# Nanobody mutations against a bacterial DUF2249 domain protein

Target, a bacterial DUF2249 domain-containing protein (possibly one domain of it): MEIQLDVSMLEPCEPLEQVLEAIGKLASGDYLRVFHRREPHLLYPMLEKCGFSWQCLDDSSGGYEIYIWKSGDVTAARDVAAATP

Starting nanobody (VHH): QVQLQESGGGLVQPGGSLRLSCAASGTTLDDDNTGWYRQAPGKERELVASIFFAIYIFYAESVEGRFTISRDNVKNTLYLQMNSLKPEDTAMYYCRDSGTKSWGQGTQVTVSS

In silico complex, binder last:
Amino acid sequence: MEIQLDVSMLEPCEPLEQVLEAIGKLASGDYLRVFHRREPHLLYPMLEKCGFSWQCLDDSSGGYEIYIWKSGDVTAARDVAAATP
Amino acid sequence: QVQLQESGGGLVQPGGSLRLSCAASGTTLDDDNTGWYRQAPGKERELVASIFFAIYIFYAESVEGRFTISRDNVKNTLYLQMNSLKPEDTAMYYCRDSGTKSWGQGTQVTVSS
Repeated sequence: MEIQLDVSMLEPCEPLEQVLEAIGKLASGDYLRVFHRREPHLLYPMLEKCGFSWQCLDDSSGGYEIYIWKSGDVTAARDVAAATP
Repeated sequence: QVQLQESGGGLVQPGGSLRLSCAASGTTLDDDNTGWYRQAPGKERELVASIFFAIYIFYAESVEGRFTISRDNVKNTLYLQMNSLKPEDTAMYYCRDSGTKSWGQGTQVTVSS
């Protein structure tokens, strides 16, 4: 199941915290779709450390969508591949 | 009701060391994502170090190898040991508890000869 999180209007530091909170609750088979105003470079090493995979896509309006799922979750990985170009 | 109290800042020469403390009341830091941020004059507040999901530790590249974050669950206190301090580390340092969305009032660190 896709879990959507829009952090594009949040104050600095809050987007990172909201993503961390959401992935801590992420169930097997689900993936997170994050809408972000800037590419969240600090997030990626944190995801790697705690066992999450991601794919970042930019959109034509200057925003970013980051798909995040548990590493090794085959169902979530397949569903993300189907949801992205 | 939640309070975070930073201490341990001060004036130090380049290459020196300081240990910052953040004593918490009204919440338990053990279960929360917690960290240290800093803000230099004219700059945005930036993450320095974090403990997240109880056991994972993140450091900003600019401080990795020099700073150590730790937590004493008995004293309910978050620490930042800062070694090999540089003038670029001069900033107000803030404790953050993301579980309660709380900030401390900050402690000043100044690294100058």

The site was mostly helical. Target L20, I23, G24, L42, P45, M46 and C50 formed a largely nonpolar surface, flanked by E17 and K49. Binder CDR2 covered it with F52, F53, Y56 and F58, while CDR3 residues R96 and S98 met target E17. Framework residues Y37 and W103 rested against C13 in a target loop.

Structures and binding changes alike came from a prediction model's assessment of each variant's interface, and none was measured. Numbering runs sequentially along each chain, without an antibody scheme. All mutations were in the binder, and each mutant was built from and compared with the best design so far.

## CDR2 and CDR3

I57T/G99R ranked better than the starting design and was carried forward. Position 57 hydrogen-bonded to target K49 through its backbone, which threonine could do just as isoleucine had. Position 99 had no steady contact before or after, so the contacts did not explain the gain.

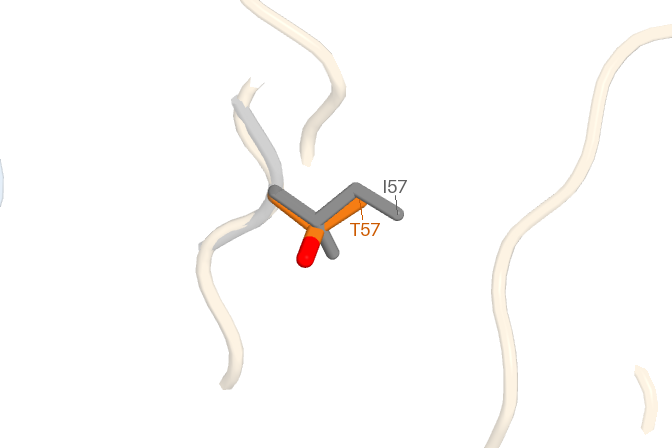
I57T, with no target residue near enough to draw; close-ups show old side chains in gray, new ones in orange and target residues in blue. Dashes in these pictures mark polar contacts in a single prediction; a bond that most other predictions lack is treated as absent in the text.

Y56F/S98Y was predicted to diminish binding and was dropped. F56 lay against target K49 and C50 as the tyrosine had. Y98 reached target L20 but gave up the serine's hydrogen bond to E17. That lost bond, or the missing hydroxyl at 56, may have been the cost.

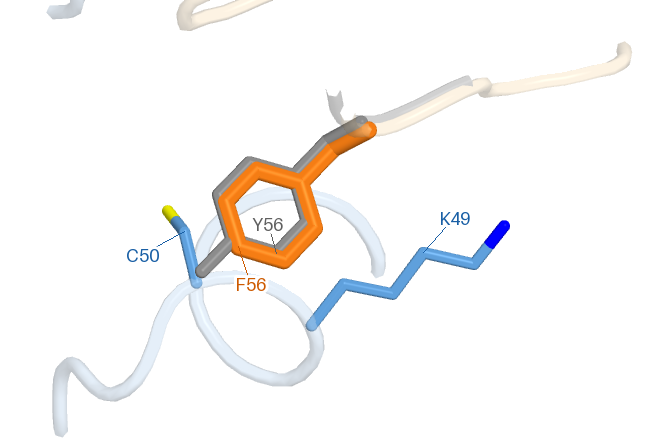
Y56F beside target K49 and C50.

Y56K/S98T ranked far worse, and the model could not place the binder reliably. Threonine was a modest change from the serine at target E17. Lysine, however, replaced a ring with a positive charge next to target K49, making repulsion and lost packing plausible causes.

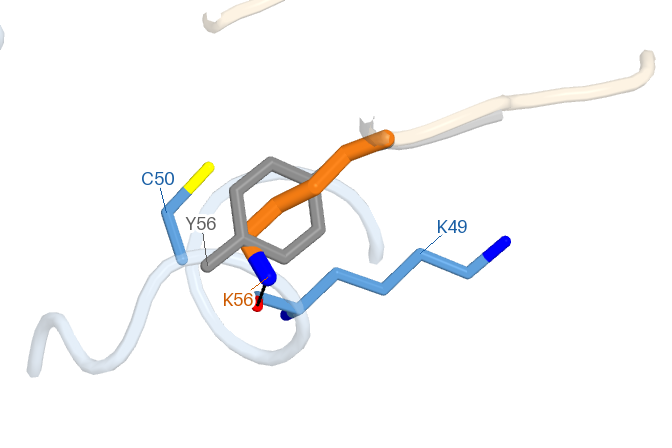
Y56K with target K49 and C50.

F52Y/S98N ranked worse. Y52 kept the ring's contacts with target L20, M46 and C50 and added a hydrogen bond to the M46 backbone, while N98 bonded to the backbone of E17. The new bonds may not have repaid the cost of shielding polar groups from water.

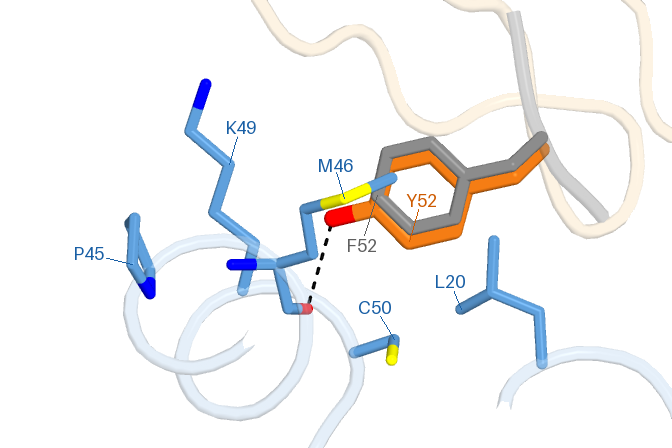
F52Y among target L20, P45, M46, K49 and C50.

## CDR1 and the neighboring loops

D32H/K101P was predicted to boost binding and became the best design so far. Neither new residue touched the target steadily, and the old K101 had only grazed target Q18. Elsewhere, binder N33 gained a hydrogen bond to target E21, framework E44 and R45 met target P12 and C13, and S98 stopped lying against E17. The effect seemed indirect, perhaps through a change in loop shape.

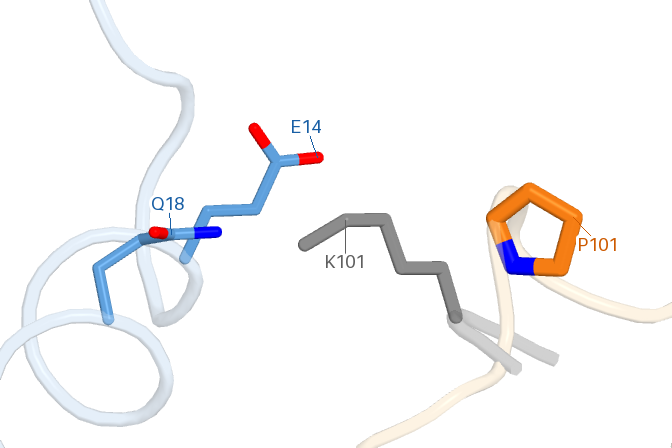
K101P near target E14 and Q18.

N33K/F52V ranked far worse, with no dependable binding pose. Lysine might have paired with target E21, but it replaced the shorter asparagine already bonded there. Valine removed the ring spanning target L20, M46, K49 and C50. Either change could have unsettled the interface.

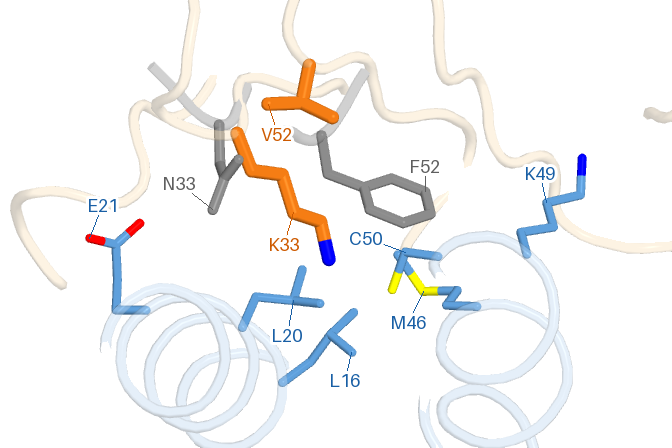
N33K/F52V laid onto the earlier design's pose, with target L20, E21, M46 and C50.

For S50D/T57N, predicted binding fell sharply and the complex became uncertain. Binder S50 had only brushed target M46, so aspartate probably brought a charge into nonpolar surroundings. Asparagine could in principle have kept the backbone bond to target K49, though it lacked the β-branching of isoleucine and threonine.

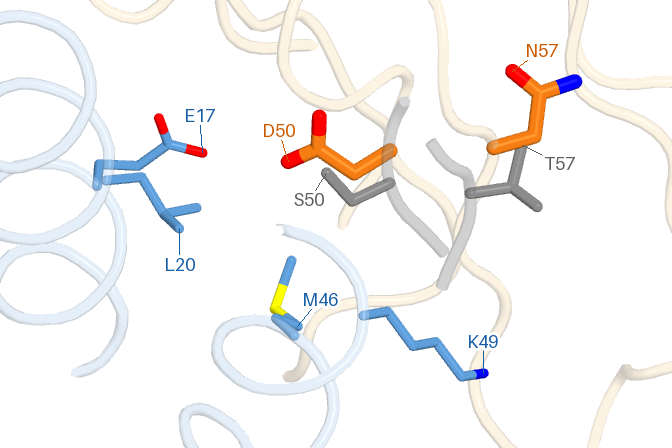
S50D/T57N with target E17, L20, M46 and K49.

## The CDR2 aromatics and their CDR3 partners

F52L/F53I also ranked far worse and yielded no trustworthy pose. Binder F52 had covered target L20, M46, K49 and C50, and F53 had extended that cover over I23 and G24. Both replacements were hydrophobic, which suggested that size and flat shape mattered as well.

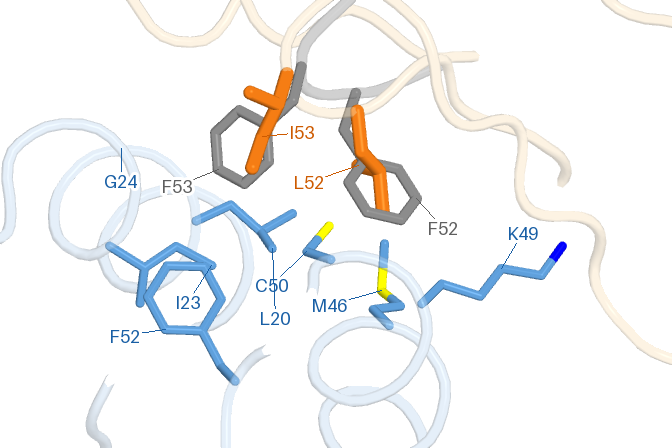
F52L/F53I facing target L20, I23, G24, M46 and C50.

F58E/R96Y was predicted to diminish binding greatly, leaving the binder's position unresolved. Glutamate put a charge where a ring had met target L42, P45 and M46, and tyrosine removed the salt bridge to target E17. The two likely costs could not be separated.

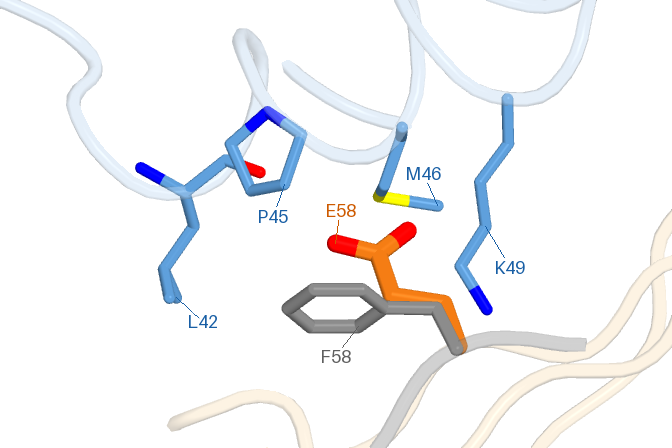
F58E laid onto the earlier design's pose, with target L42, P45, M46 and K49.

D30S/S98Y ranked better, and both mutations were kept. CDR1 position 30 had no steady contact in either form. S98 had by then been resting on target E21, whereas Y98 stretched across E17, L20 and E21. The broader cover may have helped, as may shedding a negative charge near an acidic helix. S98Y had ranked worse alongside Y56F, so its value may have depended on the rest of the binder.

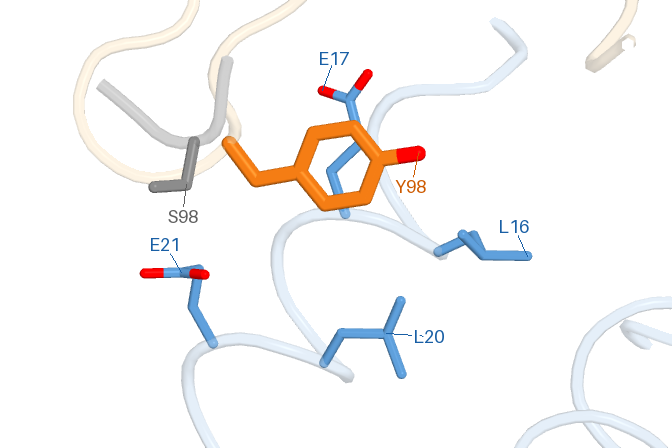
S98Y beside target L16, E17, L20 and E21.

A54S/Y56F left predicted binding about the same and was not adopted. Position 54 stayed clear of the target, F56 kept the contacts with target K49 and C50, and binder R96 gained a salt bridge to target E14. The hydroxyl of Y56 appeared dispensable in this background.

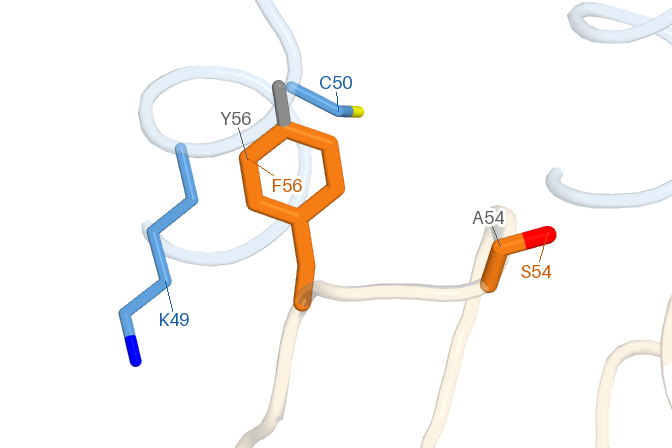
Y56F/A54S with target K49 and C50.

S50Y/R99K ranked worse. Y50 reached target L20 and M46, where serine had hardly made contact, but binder Y98 lost E17 and L20. The added ring may have crowded it out. K99 also lacked the arginine's faint contact with target E21.

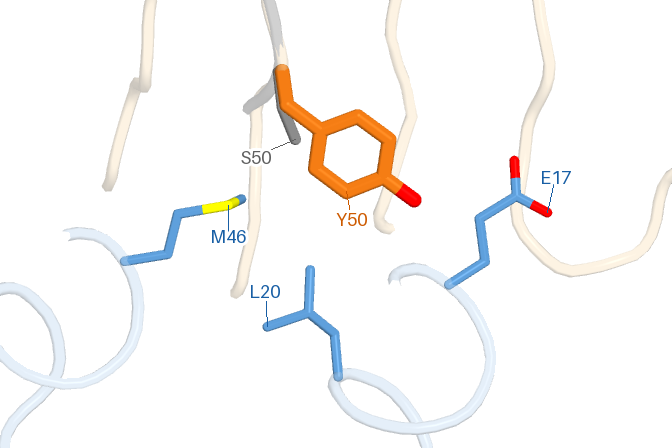
S50Y near target E17, L20 and M46.

With Y56G/F58D, the ranking was far worse and no reliable complex emerged. Glycine stripped away the side chain covering target K49 and C50, and aspartate replaced the ring on M46. As with F58E, an acid probably suited that nonpolar surface poorly, though neither was tested alone.

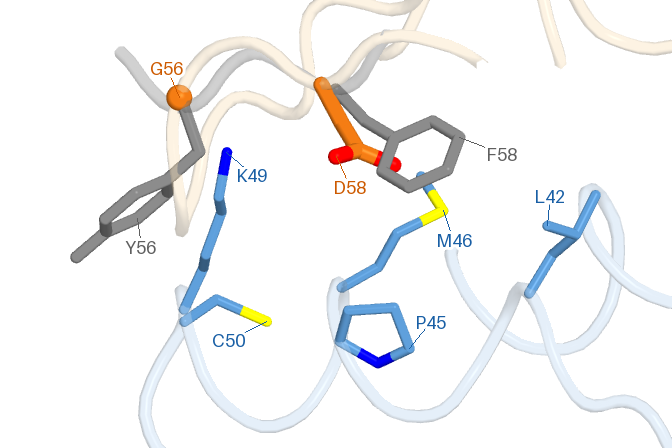
Y56G/F58D laid onto the earlier design's pose, with target P45, M46, K49 and C50.

F52I/F58I was predicted to diminish binding substantially. I52 kept target L20 and C50 but no longer reached M46 or K49, both of which I58 touched. Binder W103 lost its hydrogen bond to target E14. Branched side chains again seemed a poor substitute for rings.

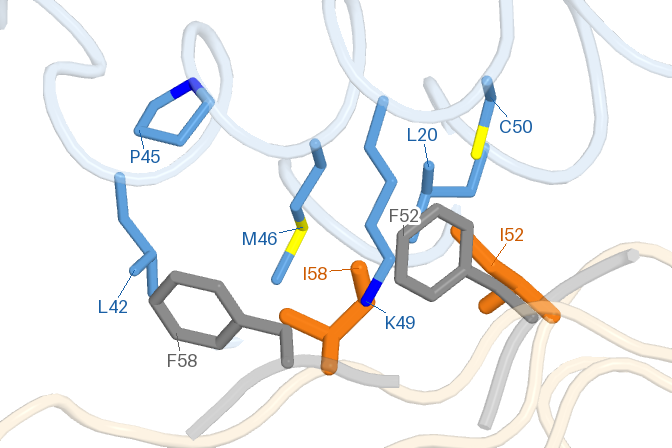
F52I/F58I among target L20, M46, K49 and C50.

## CDR3 position 98 and the target's acidic helix

F52V/Y98F ranked worse. F98 preserved the tyrosine's contacts with target E17, L20 and E21, but V52 only skimmed L20 and C50. Binder R99 gained a salt bridge to target E21, while E44, R45 and W103 lost contacts with target P12, C13 and E14. The smaller residue at 52 was the likelier cause.

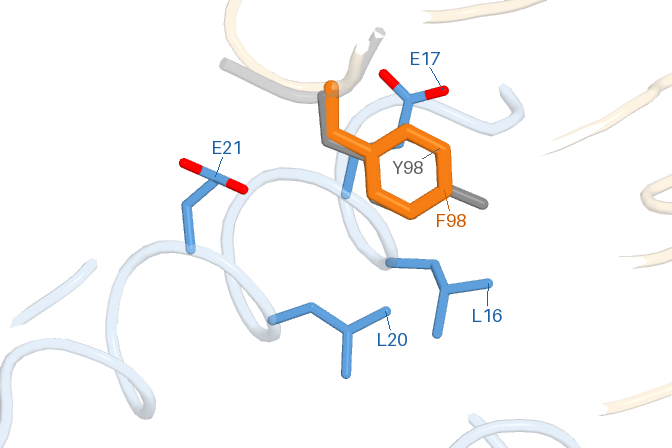
Y98F with target L16, E17, L20 and E21.

A large drop in binding was predicted for F53W/Y98V. W53 kept target I23, G24 and C50, reached the target's own F52 and hydrogen-bonded to the L20 backbone. V98 fell short of L20. Binder L47 and R96 gained packing against target L42 and E17, but Y37 lost its hydrogen bond to E17 and binder F52 lost K49. The bulkier indole may have shifted the fit while valine left L20 less covered.

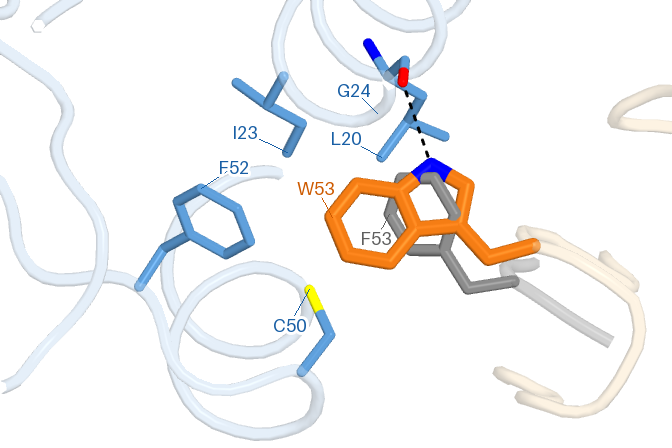
F53W beside target L20, I23, G24, C50 and F52.

N33S/Y98S ranked far worse. S33 lost the hydrogen bond to target E21 and just brushed L20. S98 bonded to E21 instead, and binder R96 settled against E17, but these apparently did not make up for the lost asparagine and ring.

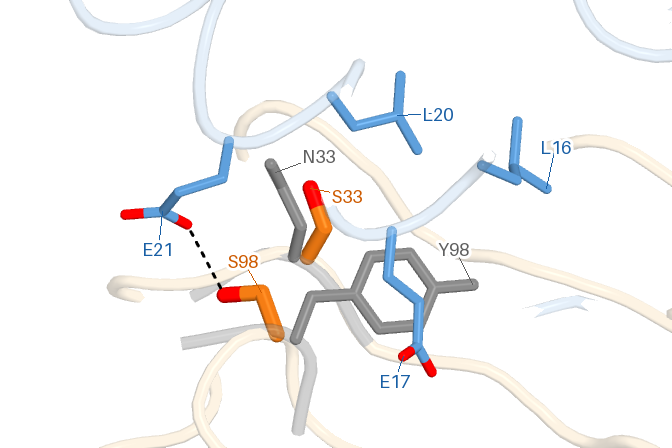
Y98S/N33S with target L16, E17, L20 and E21.

## The whole interface

The best design overall carried D30S/D32H/I57T/S98Y/G99R/K101P. It ranked far better than the start, with a confidently predicted interface.

Final nanobody: QVQLQESGGGLVQPGGSLRLSCAASGTTLSDHNTGWYRQAPGKERELVASIFFAIYTFYAESVEGRFTISRDNVKNTLYLQMNSLKPEDTAMYYCRDYRTPSWGQGTQVTVSS

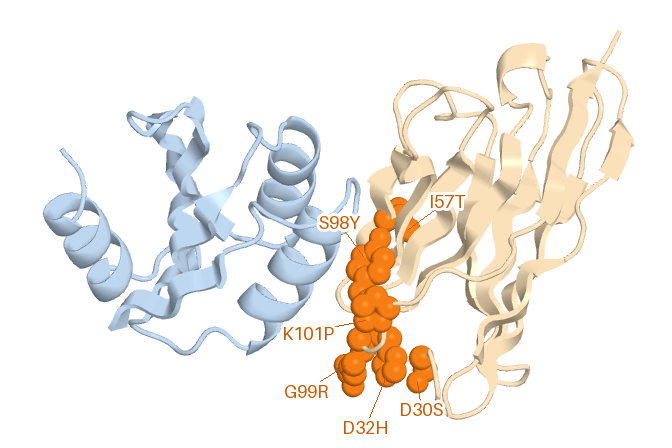
The final complex, with the target in pale blue, the binder in pale orange and side chains differing from the start as orange spheres.

Because mutations came in pairs, lessons about single positions remain inferences. The predictions favored an aromatic CDR2: phenylalanines at binder 52, 53 and 58 over target L20, I23, G24, M46 and C50, and tyrosine or phenylalanine at 56 against K49 and C50. They also favored a small serine at 50, with the backbone of T57 bonded to target K49.

Along the target's acidic helix, the preferred binder had N33 hydrogen-bonded to E21, R96 paired with E17, and Y98 across E17, L20 and E21. Framework Y37, E44, R45, L47 and W103 completed the interface around target P12, C13, E14, L16, E17 and R38.

The predictions argued against replacing the CDR2 rings with aliphatic or charged residues or glycine, and against adding charge or bulk at 50. Tyrosine at 52 and tryptophan at 53 also appeared only in mutants that ranked worse, despite their new hydrogen bonds. For this target, the favored design kept broad, flat nonpolar cover at the center and polar partners around the edge.